User: The target is a bacterial DUF4402 domain-containing protein, and I have a 71-residue minibinder for it. Where does it sit?

Target sequence: MDVRFRVDESLVLQIETPVVDLGMIDPISKEMERRSAIMLTVFANTDWELVVKPSDDFISQNGDVIPINRLSLRVNGEDYVKMERDGVPLLKGGTTPEEGVPVNIDLRLKLTWDDVAGSYSTTLTFTLMRL

Starting binder: RRRRSGNEVTVRLFVPLPGPDGRVVFAADEDNPELIAPYLPDGREIDVSELTDAERALFDAFDAEYQAARR

Co-folded model of the target and the binder:
Amino acid sequence: MDVRFRVDESLVLQIETPVVDLGMIDPISKEMERRSAIMLTVFANTDWELVVKPSDDFISQNGDVIPINRLSLRVNGEDYVKMERDGVPLLKGGTTPEEGVPVNIDLRLKLTWDDVAGSYSTTLTFTLMRL
Amino acid sequence: RRRRSGNEVTVRLFVPLPGPDGRVVFAADEDNPELIAPYLPDGREIDVSELTDAERALFDAFDAEYQAARR
Repeated sequence: MDVRFRVDESLVLQIETPVVDLGMIDPISKEMERRSAIMLTVFANTDWELVVKPSDDFISQNGDVIPINRLSLRVNGEDYVKMERDGVPLLKGGTTPEEGVPVNIDLRLKLTWDDVAGSYSTTLTFTLMRL
Repeated sequence: RRRRSGNEVTVRLFVPLPGPDGRVVFAADEDNPELIAPYLPDGREIDVSELTDAERALFDAFDAEYQAARR
């Protein structure tokens, strides 16, 4: 059957700010939280899944490493999910309203006394996938 | 007709972690987050002219990465 009678599928992911800087961290604190750190909007006319994957651990300007599993994400006030090197699923849904579905992501970072000082970074890729 | 595809966005996360050795840390300026500034561990911003040559090289590389992420 070569005739398509289905509506074209559309998956659009929008982000408000492509950069998040957690700011100067008090080294005495063992854990920090940033609410509403990443704000996305999902537009879809099919069932979808949102997943996130890091590019690497946190790497400093001097090559020091903080494992990515120190980072946890909380979607729309649910429970925190620990990040993994291979990525984690965040949210599923179906056809969205015209205005889209907001996805509010809080971040939590766990630190230890052994973590070497530096300016760390990593990239998170959010992917909206058809189910 | 359009192909099925996942849609992607990226976020660059920066984690400026100060330490007891007094080393300078690079972080977004609080008042102007489009800019990177150097900070002492106590949170005081310093001028880039106060950086050593080695620190300035690291600052310039970090700033380039930061600005690329913001584009």

Reply: It lays a strand between the target's segments around V20 and T122 to F126, pairing with their backbones and reaching hydrophobic target residues such as I38 and F58. All structures and outcomes here are computed predictions, untested by experiment.

User: I'm worried R to E at position 1 might wreck binding. Should I be?

Reply: No, it is predicted to leave binding alone. Neither residue keeps a contact with the target from this terminal loop, which may be why reversing the charge is tolerated. The starting design remains the current lead.

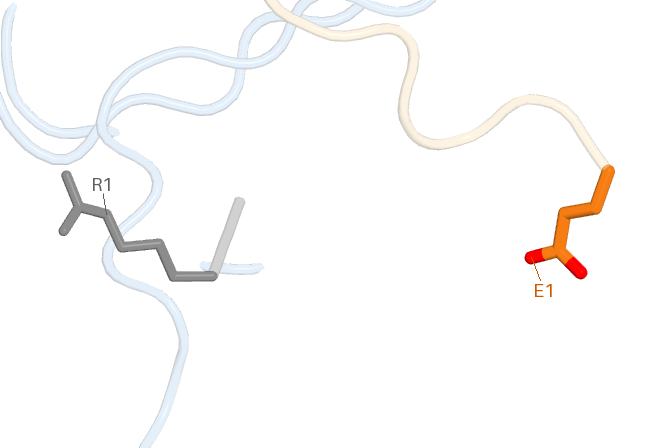
R to E at position 1, with the old binder overlaid on the new pose; close-ups show old side chains in gray, new ones in orange and any nearby target residues in blue. The close-ups each come from a single predicted structure, whose polar contacts are dashed; a bond that most other predictions lack is treated as absent in the text.

User: Does R to S at position 70 undermine what the current lead already does well?

Reply: Yes, it undermines predicted binding. The binder's R70 reaches from the helix to rest against the target's V19, while serine only grazes it. Arginine's long carbon stem probably supplies useful packing, so it stays.

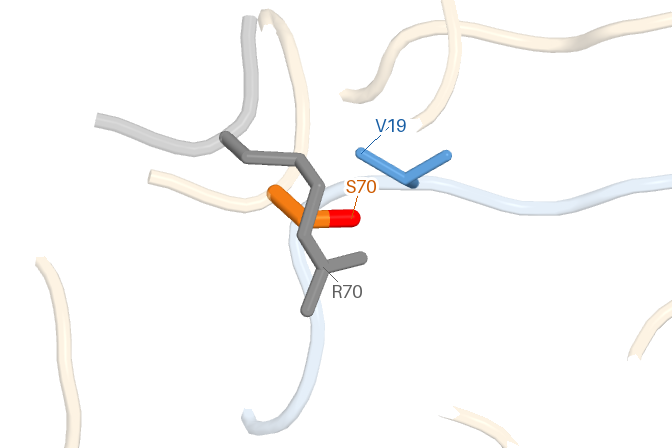
R to S at position 70, with the target's V19.

User: Is binding worse or better with L to P at position 17?

Reply: Better, by prediction. The binder's L17 lies against the target's D115, A117 and Y120, with a backbone hydrogen bond to G118. Proline trades these for contact with the target's S119. That trade doesn't obviously explain the gain, but proline's ring may hold this loop in a suitable shape. This variant becomes the current lead.

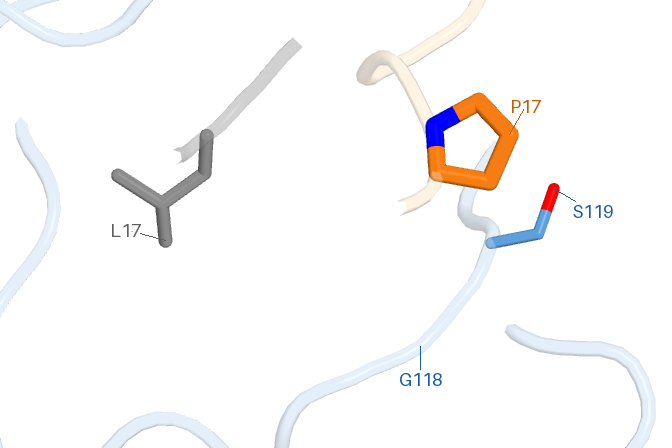
L to P at position 17, overlaid in the new pose, with the target's G118 and S119.

User: I'm tempted to drop D to S at position 63 from the panel. Would that mean missing a better binder?

Reply: Yes, keep it; it is predicted to bind better. This helix position has no lasting contact with the target before or after, so the contacts offer no explanation. The binder's S63 joins P17 in the current lead.

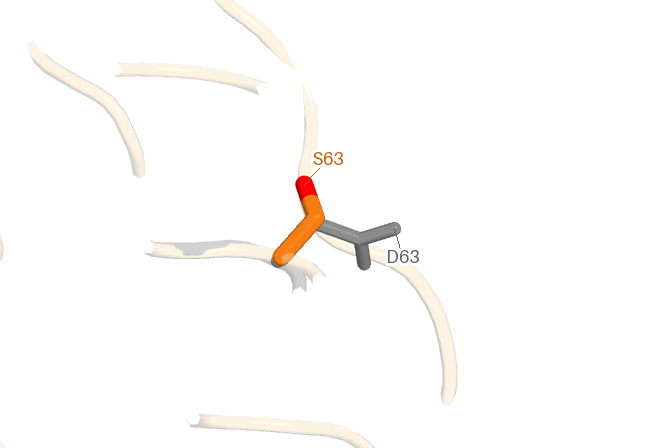
D to S at position 63, with no target residue near enough to draw.

User: Does R to L at position 4 give better affinity than the current lead has?

Reply: No, far poorer predicted affinity. In the current lead, R4 sits in the first strand, packing against the target's I15 and pairing with its backbone. Leucine loses these contacts, and the binder adopts a different pose. Arginine may help keep that strand seated, and it stays.

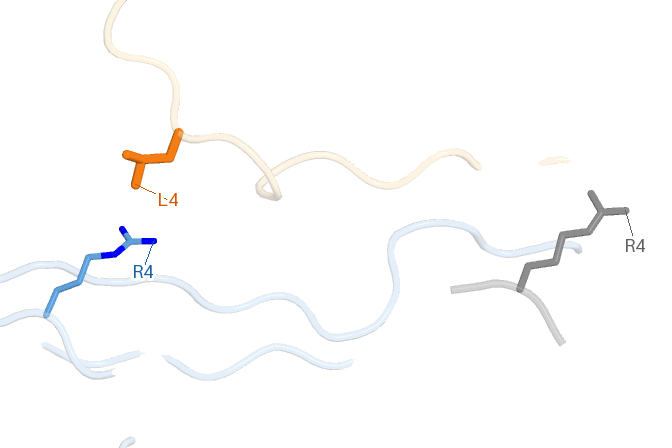
R to L at binder position 4, overlaid in the new pose, with the target's own R4.

User: I'm worried V to A at position 15 might wreck binding. Should I be?

Reply: Yes, binding is predicted to worsen. The binder's V15, just past the central strand, nestles against the target's M32, F58 and Y120. Alanine keeps the M32 contact and the backbone bond to Y120 but loses the packing on the aromatic residues. It seems too small for this hydrophobic patch, so valine stays.

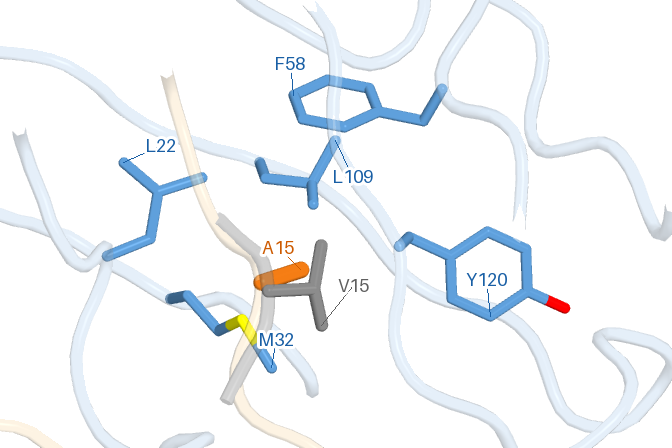
V to A at position 15, with the target's L22, M32, F58, L109 and Y120.

User: Does F to P at position 26 undermine the current lead?

Reply: Yes, predicted binding weakens. The binder's F26 only brushes the target's D21, and proline makes no stable contact. Little direct contact is lost, so the cause may be structural: this position is in a strand, where proline's restricted backbone and missing amide hydrogen fit poorly. The mutation is left behind.

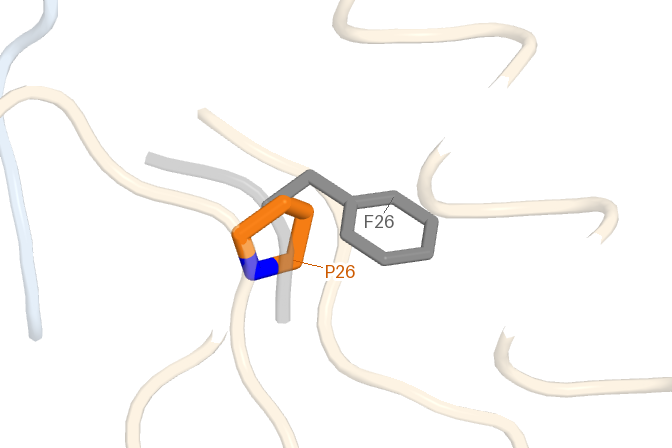
F to P at position 26, with no target residue near enough to draw.

User: Is binding worse or better with E to D at position 8 plus F to W at position 26?

Reply: Far worse, by prediction. The binder's D8 keeps glutamate's packing on the target's T125 and T127 and its hydrogen bond to T127. Tryptophan, like phenylalanine, just skims the target's D21. Elsewhere, the binder's P16 loses the target's L22 and M32, but the contacts hardly explain so large a drop. Neither mutation can be singled out, and neither is kept.

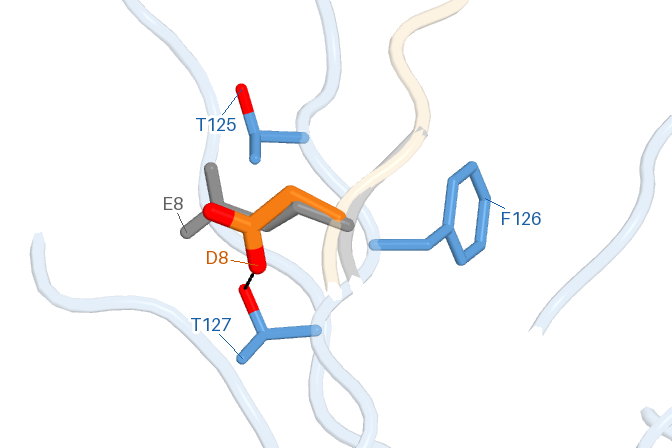
E to D at position 8, with the target's T125, F126 and T127.

User: I'm tempted to drop the variant with L to M at position 13 and L to A at position 40. Would I miss a better binder?

Reply: No, drop it; predicted binding declines sharply. The binder's L13, in the central strand, packs among the target's V20, F58, L107 and L124 and pairs with the backbone of T122. Methionine pairs with the target's Y120 instead, in a different pose. Binder loop position 40 makes only glancing contact either way. The shifted strand pairing may be responsible, though the mutations aren't separated.

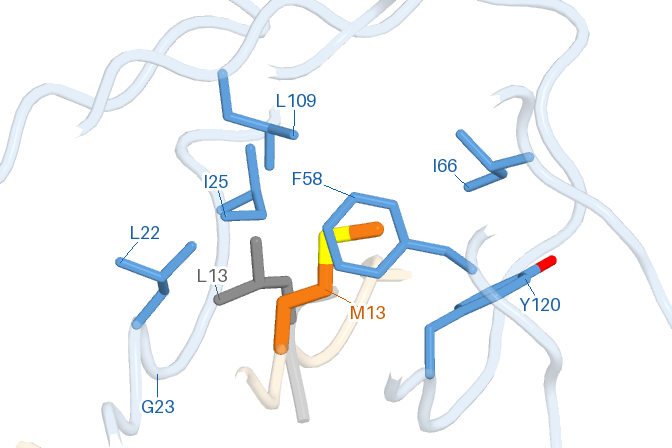
L to M at position 13, overlaid in the new pose, with target residues including L22, F58 and Y120.

User: Does A to E at position 69 give better affinity than the current lead has?

Reply: No, much poorer computed affinity. The binder's A69, on the helix, lightly touches the target's P18 and V19. Glutamate gains a hydrogen bond to the target's S119, but contacts elsewhere with the target's T127, V19 and D21 are lost. Accommodating a larger, charged side chain may cost more than the new bond returns. Alanine stays.

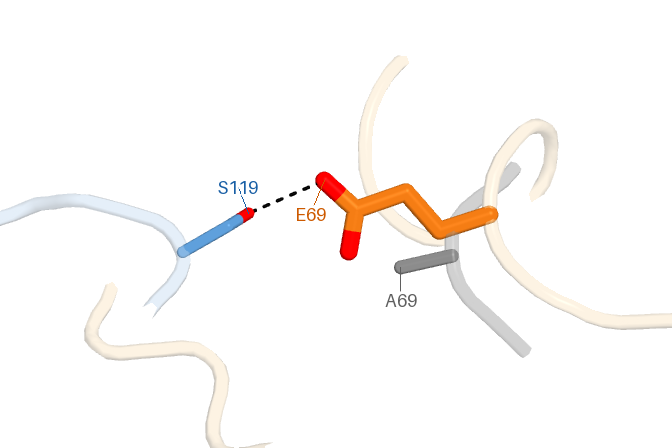
A to E at position 69, overlaid in the new pose, with the target's S119.

User: I'm worried V to L at position 25 with R to S at position 70 might wreck binding. Should I be?

Reply: Yes, binding is expected to worsen. At binder strand position 25, either residue rests on the target's M24, while serine again loosens the contact with the target's V19. The serine mutation is unfavorable alone, so it could account for the decline. The current lead stands.

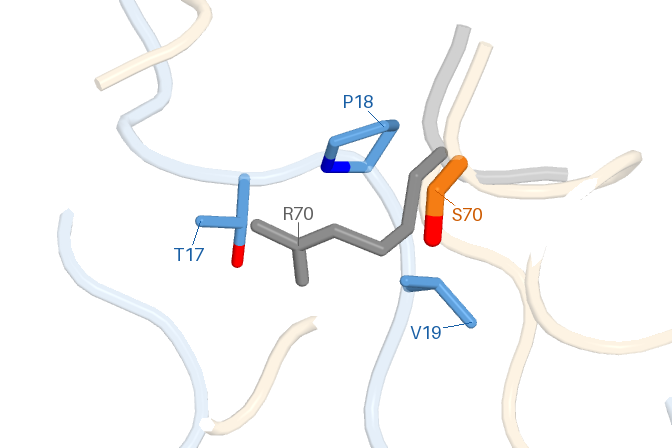
R to S at position 70, with the target's T17, P18 and V19.

User: Does G to F at position 6 with A to E at position 27 undermine the current lead?

Reply: Yes, severely, according to the prediction. Binder strand position 6 keeps its backbone bond to the target's L13. The binder's A27 sits at the edge of the target's D21 and M24, and glutamate there brings a negative charge close to that aspartate. Repulsion is plausible, but replacing flexible glycine with a bulky ring could also contribute. Neither is carried forward.

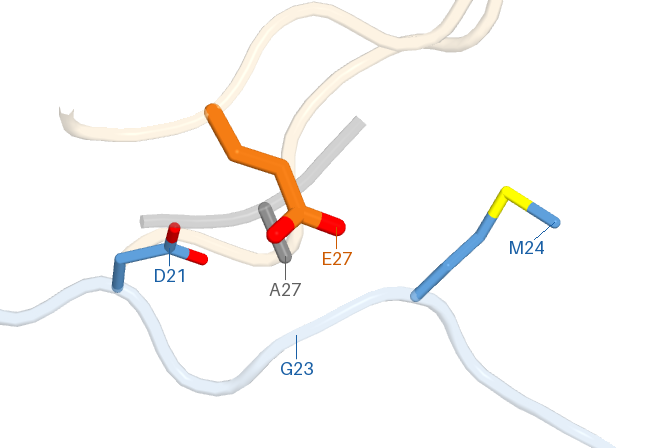
A to E at position 27, with the target's D21, G23 and M24.

User: Is binding worse or better with R to I at position 3 and L to Y at position 13?

Reply: Worse, as modelled. Binder loop position 3 only grazes the target before and after. Tyrosine, like methionine earlier, pairs with the target's Y120 rather than T122 in an altered pose. This suggests leucine suits the original alignment, although both replacements come with a second mutation. The current lead is unchanged.

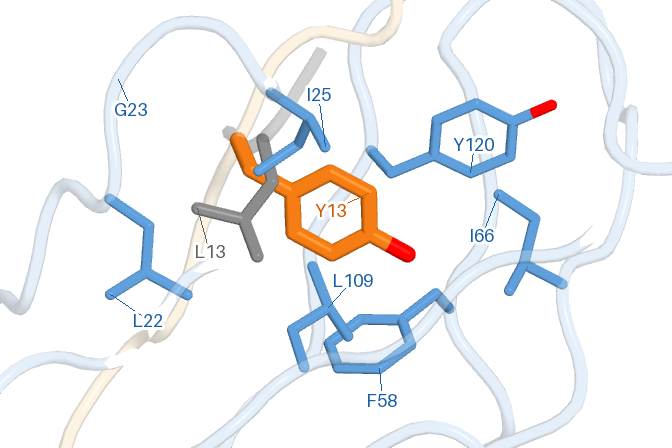
L to Y at position 13, overlaid in the new pose, with target residues including L22, F58 and Y120.

User: I'm tempted to skip E to R at position 45 with L to A at position 58. Would that mean missing a better binder?

Reply: Yes, keep it; predicted binding improves. Neither binder position, 45 in a loop or 58 in the helix, holds a target contact in the current lead or this variant. Elsewhere, the binder's L13 gains the target's L71 and the binder's A27 settles onto the target's M24, while some packing on the target's V20 and L22 is lost. The benefit seems indirect and can't be assigned to either mutation. Both enter the current lead.

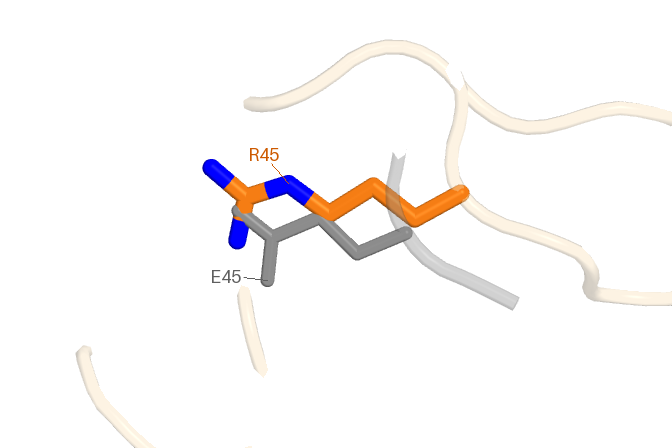
E to R at position 45, with no target residue near enough to draw.

User: Does V to L at position 9 with E to Y at position 65 give better affinity than the current lead has?

Reply: No, far poorer predicted affinity. The binder's V9 fits against the target's L13, I15 and F126, pairing with the backbone of F126. Leucine pairs with the target's L124 instead, and the pose changes. On the binder's helix, E65 has no stable contact and tyrosine merely brushes the target's S119. Leucine's extra bulk may displace the strand, though it isn't tried alone. Neither is kept.

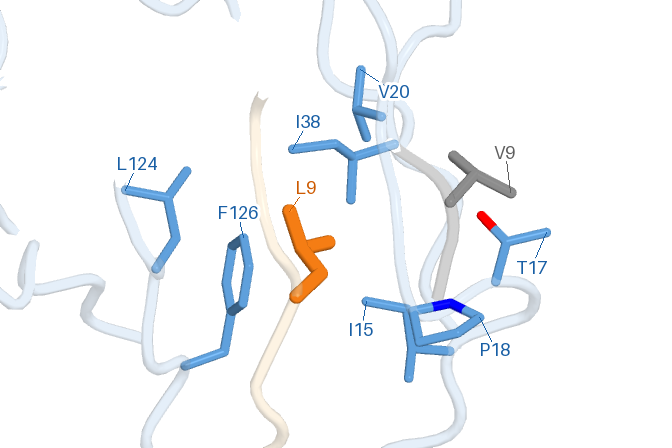
V to L at position 9, overlaid in the new pose, with target residues including P18, I38, L124 and F126.

User: I'm worried E to K at position 8 might wreck binding. Should I be?

Reply: No, predicted binding is about the same. Lysine loses the hydrogen bond to the target's T127 but still lies across T125 and T127. That bond and the negative charge both appear dispensable. The current lead keeps glutamate.

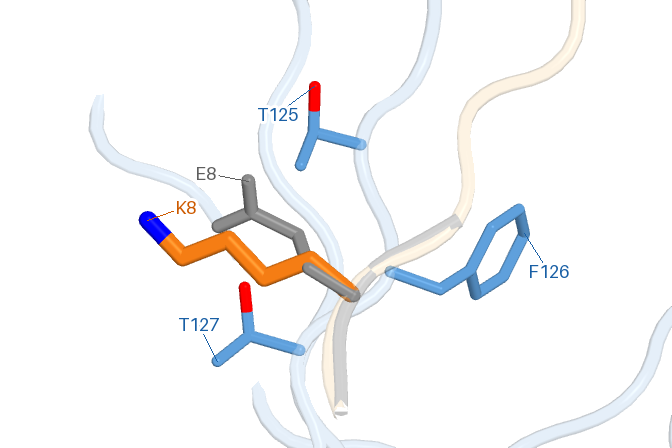
E to K at position 8, with the target's T125, F126 and T127.

User: Does V to A at position 11 undermine what the current lead does well?

Reply: No, it is predicted to keep pace. The binder's V11, in the central strand, touches the target's I15, P18, V19, I38 and F126. Alanine retains only the I38 contact and the backbone bond to the target's L124. Backbone pairing may matter more than side-chain bulk here. With no gain, valine stays.

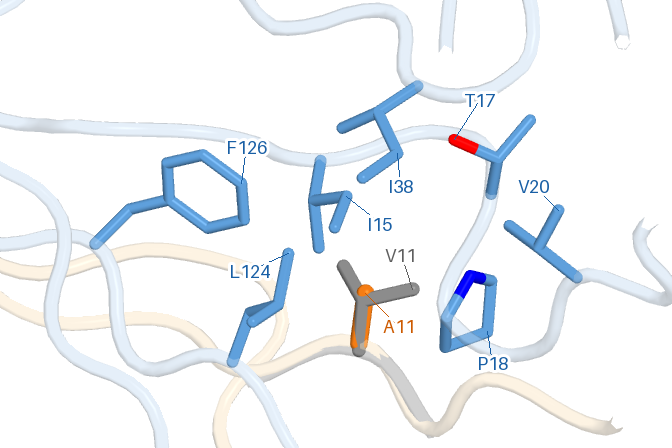
V to A at position 11, with target residues including I15, I38, L124 and F126.

User: Which design is best overall, and what does this target want from a binder?

Reply: The best carries L to P at position 17, E to R at position 45, L to A at position 58 and D to S at position 63. It is predicted to bind far better than the start, with a confidently modelled interface.

Final binder: RRRRSGNEVTVRLFVPPPGPDGRVVFAADEDNPELIAPYLPDGRRIDVSELTDAERAAFDAFSAEYQAARR

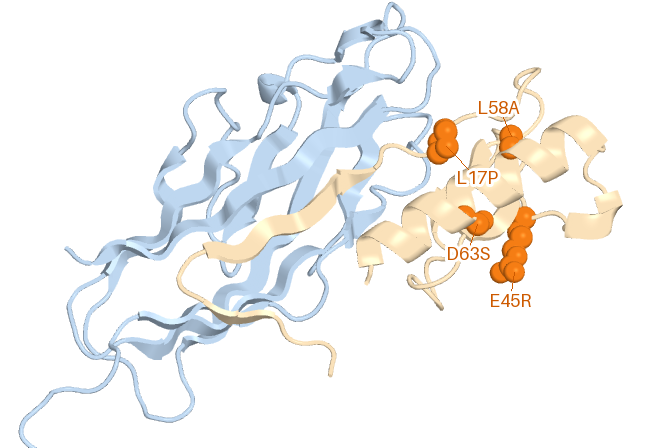
The final complex, with the target in pale blue, the binder in pale orange and side chains that differ from the start as orange spheres.

The predictions favor a binder that holds its strand pairing in register: binder R4 with target I15, binder V9 with target F126, and binder L13 with target T122. They favor valine at 9 and leucine at 13 to fit the hydrophobic groove, although that evidence comes from paired mutations. Single mutations support valine at 15 against the target's aromatic residues, arginine at 4, and arginine at 70 to reach the target's V19. Proline suits the loop at 17, while serine at 63 and the pairing of arginine at 45 with alanine at 58 seem to help indirectly.

The binder is predicted to tolerate glutamate at 1, lysine at 8 and alanine at 11. The predictions argue against shrinking positions 15 or 70, proline in the strand at 26, glutamate at 69, changes that shift the strand pairing and, more tentatively, negative charge beside the target's D21.